Antibody substitutions against a Catenulispora crystallin domain protein

The target is a Streptomyces killer toxin-like beta/gamma crystallin domain-containing protein from Catenulispora.

Target sequence: MKRTARLAGMLLASGGLLVISPVATQAATRTATTGVVTPAVTRHCASNEVELYTASTNVHTCLLGGYAHSVNFYECNFDWVNTGNNWVAFTWGVNNYSSYQPGMAPWTTWSIGQPVCIGRIDIDT

Starting antibody Fv, numbered sequentially along each chain: VH: QVQLQQSGAELVKPGASVKISCKASGYTFTDYYMNWVKQRPGKGLEWIGQITALTGQTNYNGKFKGKATLTADKSSSTAYMQFSSLTSEDSAVYFCARMGILGPGALDYWGQGTTLTVSS VL: DIQMTQTTSSLSASLGDRVSISCRASQDIRRRLNWYQQKPDGTVKLLIHYADDLHSGVPSRFSGSGFGTDYSLTITNLEQEDIATYFCQQGYQEPLTFGAGTKLEIK

Co-folded model of the target and the binder:
């Protein structure tokens, strides 16, 4: 059975869904043992928002955080996810949603070095 | 049906290196994280880390950084864990285990375990 | 790191009994709690995920409960095949961590 995403905090309506907050710059550090280092990212979303970035369009997607909830998101072309001040877990894949990323602490940047699809997102504090 | 078949028991001397394999079948190997877990008597189970089978990207428990190296071979659907500079504290049973899609962080299928004995 | 504590290291019960195995997290893990069974031959299987959801093929005599920091696994109508060690594991955040295990014996 396919999961059909409905966006919470992201709609294709003009202006209101892609919140471009004042720039909050966060250096994100991730431990890598194969020599791969996740670059620091510059955030555009508010600190209490989960941020997803699409490099091909230079779009920053901001998802409301600050409380426990889930989003049936099911969107693609994200180059990185930054948790902001949230705990975040999600399903993901390059052309599917078959992988699971366990919960990441606040102020974590996640990337696999290529665009991915992100499915169900669980957000908490 | 999902199966994870691990390589056989190893008996090695301190200071040696060893590489343990985990061959996956019954699912699309590149769609799932592969995890490794250590079990010593009286110490319970310890998560070593995980590898993104698609890209080879790894994430380690800080306790095991510099001790274990995780790799994956997509063409053979096989994950590997290599240890270097072995000590008696590395004697344990090691499992590979697949991360399931039904959260939260559940390991839904496990290999049979590989016993590693480090003795002088 | 989140510490998982199973204070009972071994437990003895009779066939047909009901037993409960406790697991405590060092912080609220929001029911991101999984249970595993390890048989005497070393085989490990997932029993329960998300505190109370039975994994496919697990008999209904197994159940889980809990929230916050306190969780339990309950087995009713104990059978000989239930001789095993039971581990809890938090899936809330990395690194994933396990309890020390509770060994169940049938007397």

All structures and outcomes described here were predicted by computer, and none was measured in an experiment.

Candidate 1. VH L54Q was predicted to be very harmful relative to the starting design. In CDR-H2, Leu54 had rested against the target's Val94, a pairing of two nonpolar side chains. With glutamine there, the complex could not be modelled reliably. Losing that hydrophobic contact may have mattered in this setting, but the cause was uncertain. The starting design remained the running best.

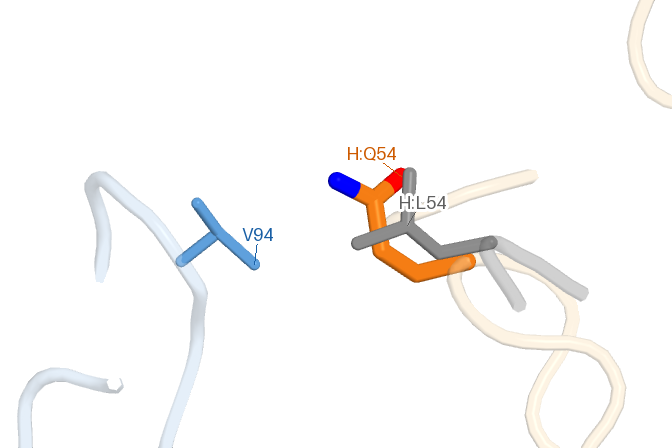
VH L54Q is overlaid on the earlier design's pose near Val94, with the old side chain gray, the new one orange and target residues blue. The close-ups each come from a single predicted structure, whose polar contacts are dashed; the text goes by what most predictions agree on, which may be fewer bonds.

Candidate 2. With VH I101W + VL Q93S, predicted binding was sharply reduced. Ile101 in CDR-H3 had lain against target Ser98, and Gln93 in CDR-L3 against target Gly103. No dependable pose emerged for the variant. Tryptophan may have been too bulky, or serine too short to keep its contact. Both were dropped.

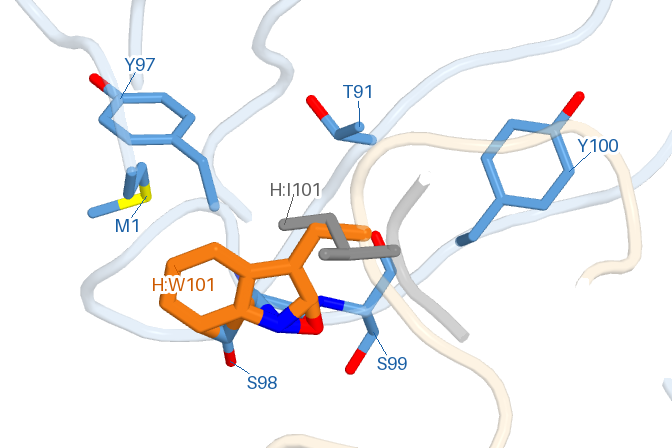
VH I101W is shown with target residues including Tyr97, Ser98, Ser99 and Tyr100.

Candidate 3. VH T52A + VH Q57Y + VL Y92F was predicted to be helpful. In CDR-H2, the smaller Ala52 kept threonine's contact with target Trp92. Gln57 had hydrogen-bonded to the backbone of target Ser111 and touched Ile112, whereas Tyr57 lay against Val36 and Trp110, nonpolar partners that plausibly suited its ring. In CDR-L3, position 92 traded contact with target Trp87 for Asp124. Elsewhere, VH Gln50 met target Pro102, and VL Asp28 gained packing and a hydrogen bond with target Tyr67. No single substitution could be credited, and all three entered the running best.

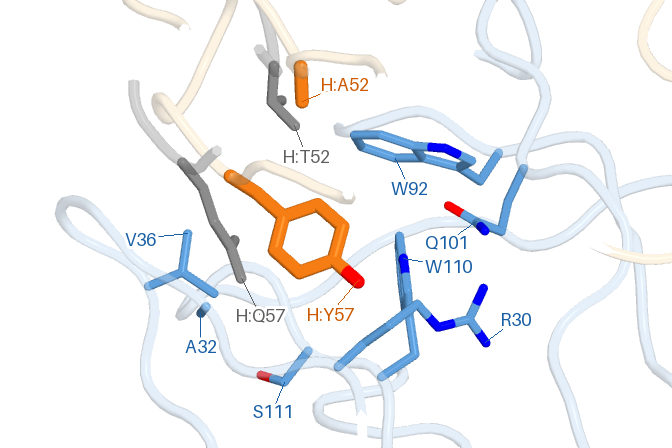
VH Q57Y and VH T52A are shown with target residues including Val36, Trp92, Trp110 and Ser111.

Candidate 4. VH I101T improved predicted binding. Isoleucine had offered only packing, against target Ser98 and Ser99. Threonine stayed against Ser98 and added a hydrogen bond to its backbone. Both side chains branch close to the main chain, but threonine carries a hydroxyl, which probably made it a better match for this polar edge of the target. Thr101 was carried forward.

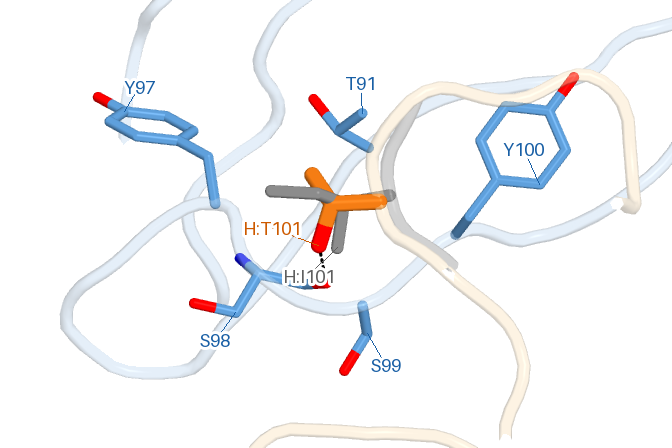
VH I101T is shown with target Thr91 and the stretch from Tyr97 to Tyr100.

Candidate 5. Predicted binding fell steeply with VH G100L + VL E94T. Gly100 in CDR-H3 had only grazed target Tyr100. Glu94 in CDR-L3 had done much more, hydrogen-bonding to target Gln101, lying along Pro102 and Gly103, and pairing backbone to backbone with Gly103. The variant had no reliable pose. Threonine may have lacked the reach of glutamate, or leucine may have crowded a spot with room only for glycine. Neither was kept.

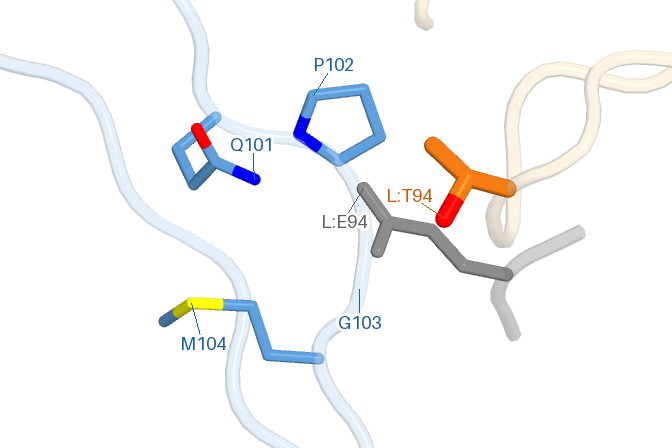
VL E94T is shown with target Gln101, Pro102, Gly103 and Met104.

Candidate 6. VH D31Y + VL R30L + VL F92N was predicted to be strongly harmful. Asp31 in CDR-H1 had hydrogen-bonded to target Asn96, touched Ser98 and made backbone hydrogen bonds with Ser99. VL Arg30 in CDR-L1 had rested on target Tyr67 and Ala68 and formed a salt bridge with Asp124, which VL Phe92 also touched. Leucine cannot make that bridge, and tyrosine is far larger than aspartate. With no trustworthy pose, the loss could not be assigned to any one change, and the set was discarded.

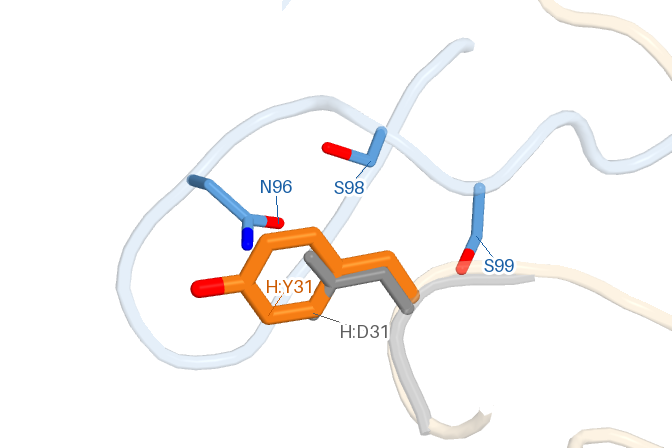
VH D31Y is overlaid on the earlier design's pose beside target Asn96, Ser98 and Ser99.

Candidate 7. VL D28W reduced predicted binding. The aspartate, in CDR-L1, had both touched and hydrogen-bonded to target Tyr67, while tryptophan found no consistent partner. A new contact between VH Tyr32 and target Ser98 did not make up the difference. A carboxylate is a good acceptor for a tyrosine hydroxyl, and that pairing seemed more useful here than a large aromatic surface. Asp28 stayed.

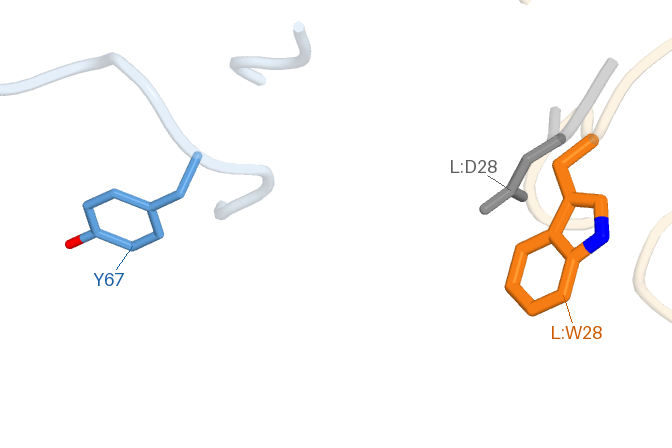
VL D28W is shown with target Tyr67.

Candidate 8. For VH D31K + VL F92Y, predicted binding was greatly reduced. The first substitution reversed the charge of a residue that had engaged target Asn96, Ser98 and Ser99, and the second restored the original tyrosine beside target Asp124. No convincing complex was modelled. Because the starting design had accommodated VL Tyr92, lysine was the likelier cause, though it was not tested alone. The running best did not change.

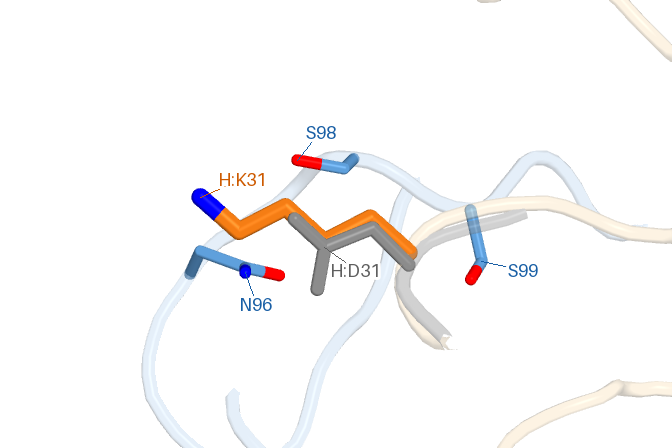
VH D31K is overlaid on the earlier design's pose near target Asn96, Ser98 and Ser99.

Candidate 9. VL D28T was predicted to be harmful. Threonine is small and polar, yet it kept neither the hydrogen bond nor the packing with target Tyr67, although VH Leu54 picked up a contact with target Gln114. Since both a large and a small replacement had lost Tyr67, the charge and geometry of aspartate probably mattered more than size. It was retained.

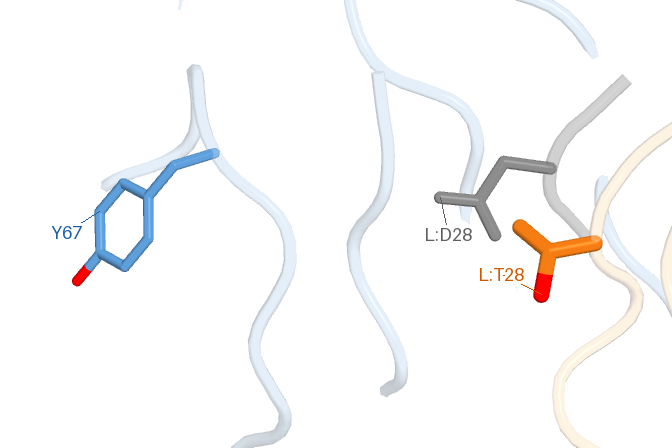
VL D28T is shown beside target Tyr67.

Candidate 10. A large drop in predicted binding followed VL R32Q. Arg32 in CDR-L1 had formed salt bridges with both Asp122 and Asp124 of the target, and the glutamine variant could not be placed with confidence. Glutamine can donate hydrogen bonds, but it is shorter and uncharged. This single change suggested that the acidic pair needed a long, positive partner, and Arg32 was kept.

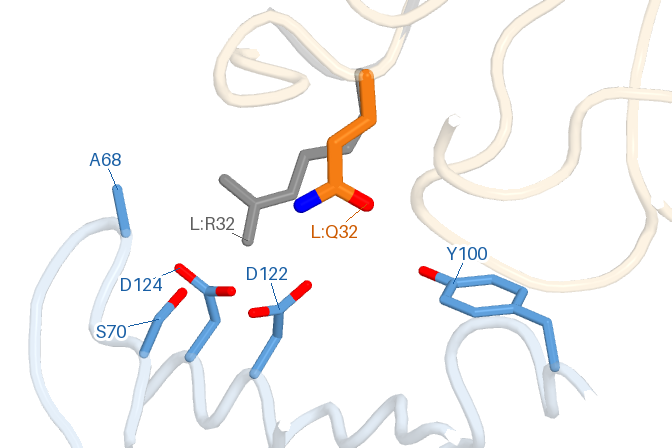
VL R32Q is overlaid on the earlier design's pose with target residues including Ala68, Asp122 and Asp124.

Candidate 11. VH A52G was predicted to be very harmful. Removing one methyl group ended this position's contact with target Trp92, and the antibody shifted. VH Tyr33 lost its packing on Trp92, VH Asp31 its hydrogen bond to target Asn96, and VH Leu54 moved from target Val94 to Trp92. New contacts with target Pro102 and Thr125 did not compensate. The methyl may have helped seat the loop, and glycine's flexibility may have loosened it further. Ala52 remained.

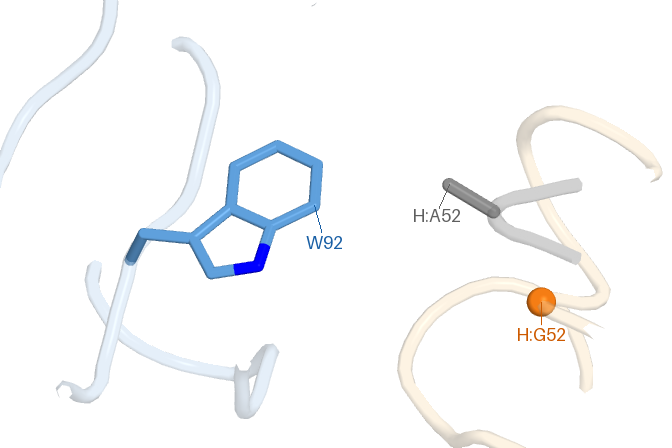
VH A52G is shown with target Trp92.

Candidate 12. VH Y57Q + VL E94D reduced predicted binding substantially. Tyr57 had covered target Val36, Trp110 and Ile112, while Glu94 had held the stretch from target Gln101 to Gly103. The variant's pose was too uncertain to interpret. Returning to glutamine removed the aromatic ring, and aspartate kept the negative charge on a side chain one carbon shorter. Either could have contributed, and neither was adopted.

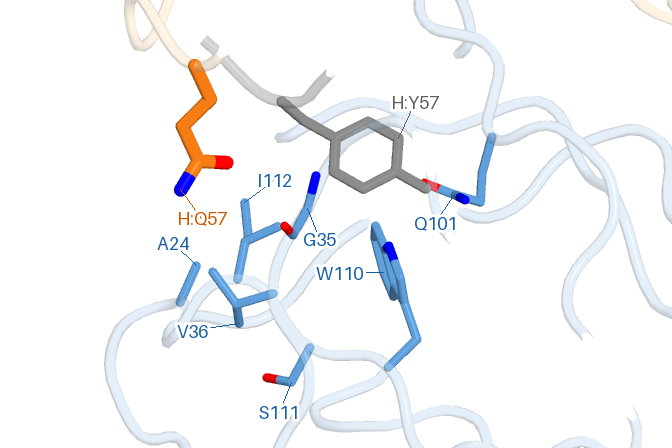
VH Y57Q is shown with target residues including Val36, Trp110, Ser111 and Ile112.

Candidate 13. With VH M99S, predicted binding was far weaker. Met99 in CDR-H3 had fitted against the rings of target Tyr100 and Pro102. Serine made no lasting contact, and the only gain was VH Tyr32 touching target Ser98. A long, flexible, nonpolar side chain can mould itself to such rings, whereas serine probably left a gap. The methionine stayed.

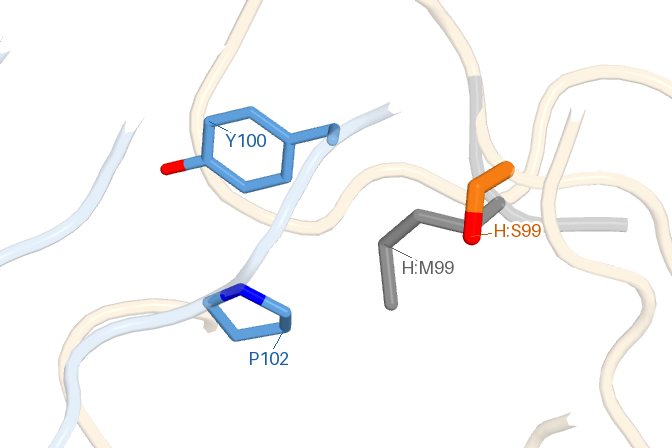
VH M99S is shown with target Tyr100 and Pro102.

Candidate 14. VH L54Q + VH T55V was predicted to be very helpful. These CDR-H2 neighbours kept their partners, Gln54 against target Val94 and Val55 against target Ile112. Elsewhere, VH Tyr33 gained contact with target Ser99, VH Tyr57 a hydrogen bond to Trp110, and VL Arg32 contact with Ala68. Valine replaces threonine's hydroxyl with a methyl, which plausibly suited the nonpolar Ile112. L54Q alone had fared badly in candidate 1, so its effect apparently depended on Val55 or on the substitutions adopted in between. T55V was never tested alone, and the pair entered the running best together.

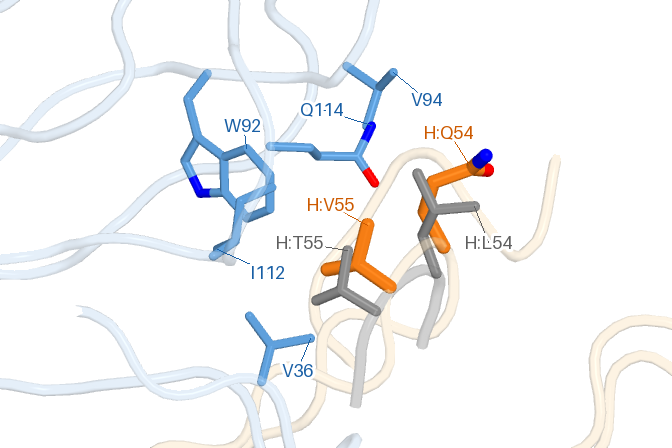
VH T55V and VH L54Q are shown with target residues including Trp92, Val94 and Ile112.

Candidate 15. Predicted binding was severely reduced by VH Y57A + VH G100K + VH G103S. Tyr57 had been hydrogen-bonding to target Arg30 and Trp110 and resting on Trp110 and Ile112, a role too large for alanine. The two CDR-H3 glycines had only brushed target Tyr100, though adding side chains could have altered the loop's shape. No reliable pose was available to separate these explanations, and all three substitutions were dropped.

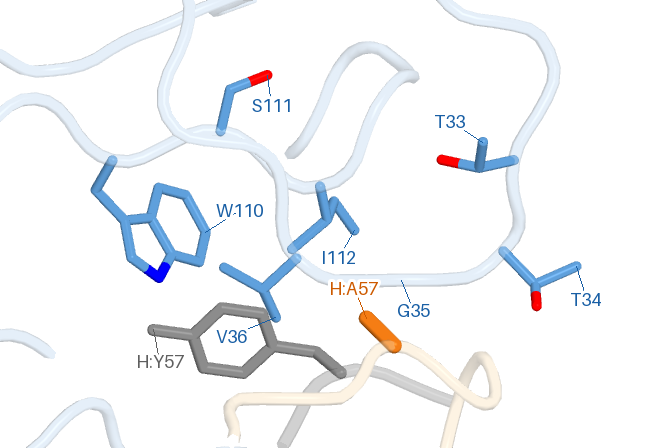
VH Y57A is shown with target residues including Val36, Trp110 and Ile112.

Candidate 16. VH A52I + VH V55I + VL E94V was predicted to be highly harmful. The isoleucines still touched target Trp92 and Ile112, respectively. VL Val94 kept contact with target Pro102 and the backbone bond to Gly103, but lost glutamate's salt bridge with target Arg30 and hydrogen bond to Gln101. VH Tyr33 also lost its hydrogen bond to target Trp92 and contact with Ser99, and VH Asp31 its backbone pairing with Ser99, while VL Phe92 gained contact with target Trp87. The missing carboxylate and extra bulk in CDR-H2 were both plausible causes. None of the three was kept.

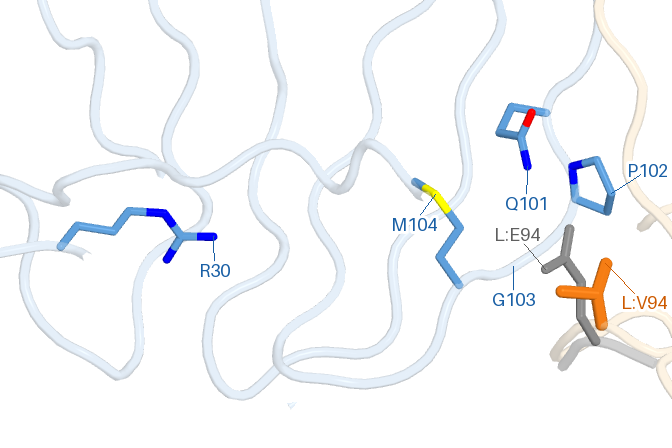
VL E94V is shown with target Arg30 and the stretch from Gln101 to Met104.

Candidate 17. VH Y57G greatly reduced predicted binding. Tyrosine's hydrogen bonds to target Arg30 and Trp110 and its packing on Trp110 and Ile112 gave way to glancing contact with Gly35 and Val36. The antibody moved, with VH Thr58 and Asn59 meeting target Gly35 and Thr34. Meanwhile, VH Gln50 left target Pro102, and VL Asp28 lost its hydrogen bond to target Tyr67. This isolated change suggested that Tyr57 helped orient the whole Fv, and the tyrosine was retained.

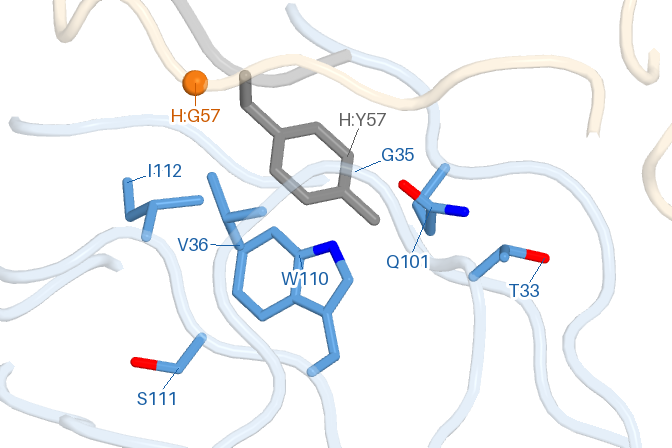
VH Y57G is shown with target residues including Gly35, Val36, Trp110 and Ile112.

The overall best was candidate 14, carrying VH T52A + L54Q + T55V + Q57Y + I101T and VL Y92F. Its interface was modelled with confidence, and its predicted binding was greatly improved over the start.

Final sequence: VH: QVQLQQSGAELVKPGASVKISCKASGYTFTDYYMNWVKQRPGKGLEWIGQIAAQVGYTNYNGKFKGKATLTADKSSSTAYMQFSSLTSEDSAVYFCARMGTLGPGALDYWGQGTTLTVSS VL: DIQMTQTTSSLSASLGDRVSISCRASQDIRRRLNWYQQKPDGTVKLLIHYADDLHSGVPSRFSGSGFGTDYSLTITNLEQEDIATYFCQQGFQEPLTFGAGTKLEIK

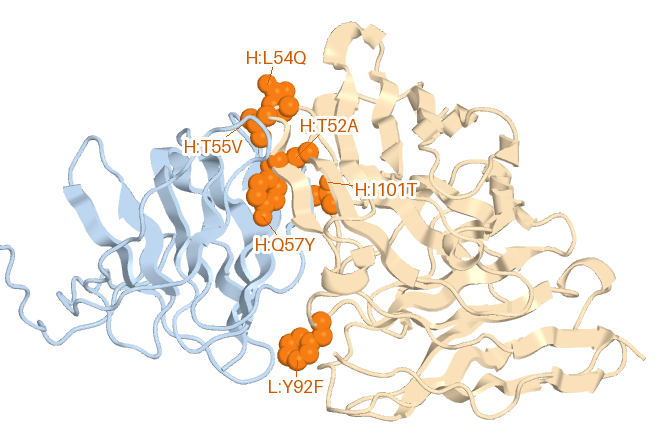
The whole final complex is shown with the target pale blue, the binder pale orange and side chains that differ from the start as orange spheres.

For this target, the predictions favored a mix of close packing and well-placed polar groups. In VH, they favored Tyr57 against target Trp110 and Ile112, the small Ala52 against Trp92, the long nonpolar Met99 against Tyr100 and Pro102, and the hydroxyl-bearing Thr101 beside Ser98. Gln54 and Val55 were favored as a pair, facing target Val94 and Ile112. VH Tyr33, never varied, was modelled against target Trp92 and the stretch from Ser99 to Gln101.

In VL, the predictions favored a positive Arg32 for target Asp122 and Asp124, and a negative Asp28 for Tyr67. They also supported keeping VL Arg30 at target Asp124, VL Glu94 at target Arg30 and Gln101, and VH Asp31 at target Asn96 and Ser99, although these were changed only in combinations. They argued against removing those charges, stripping the side chain from VH 52 or 57, shortening VH Met99 to serine, or introducing VH Gln54 on its own into the starting design.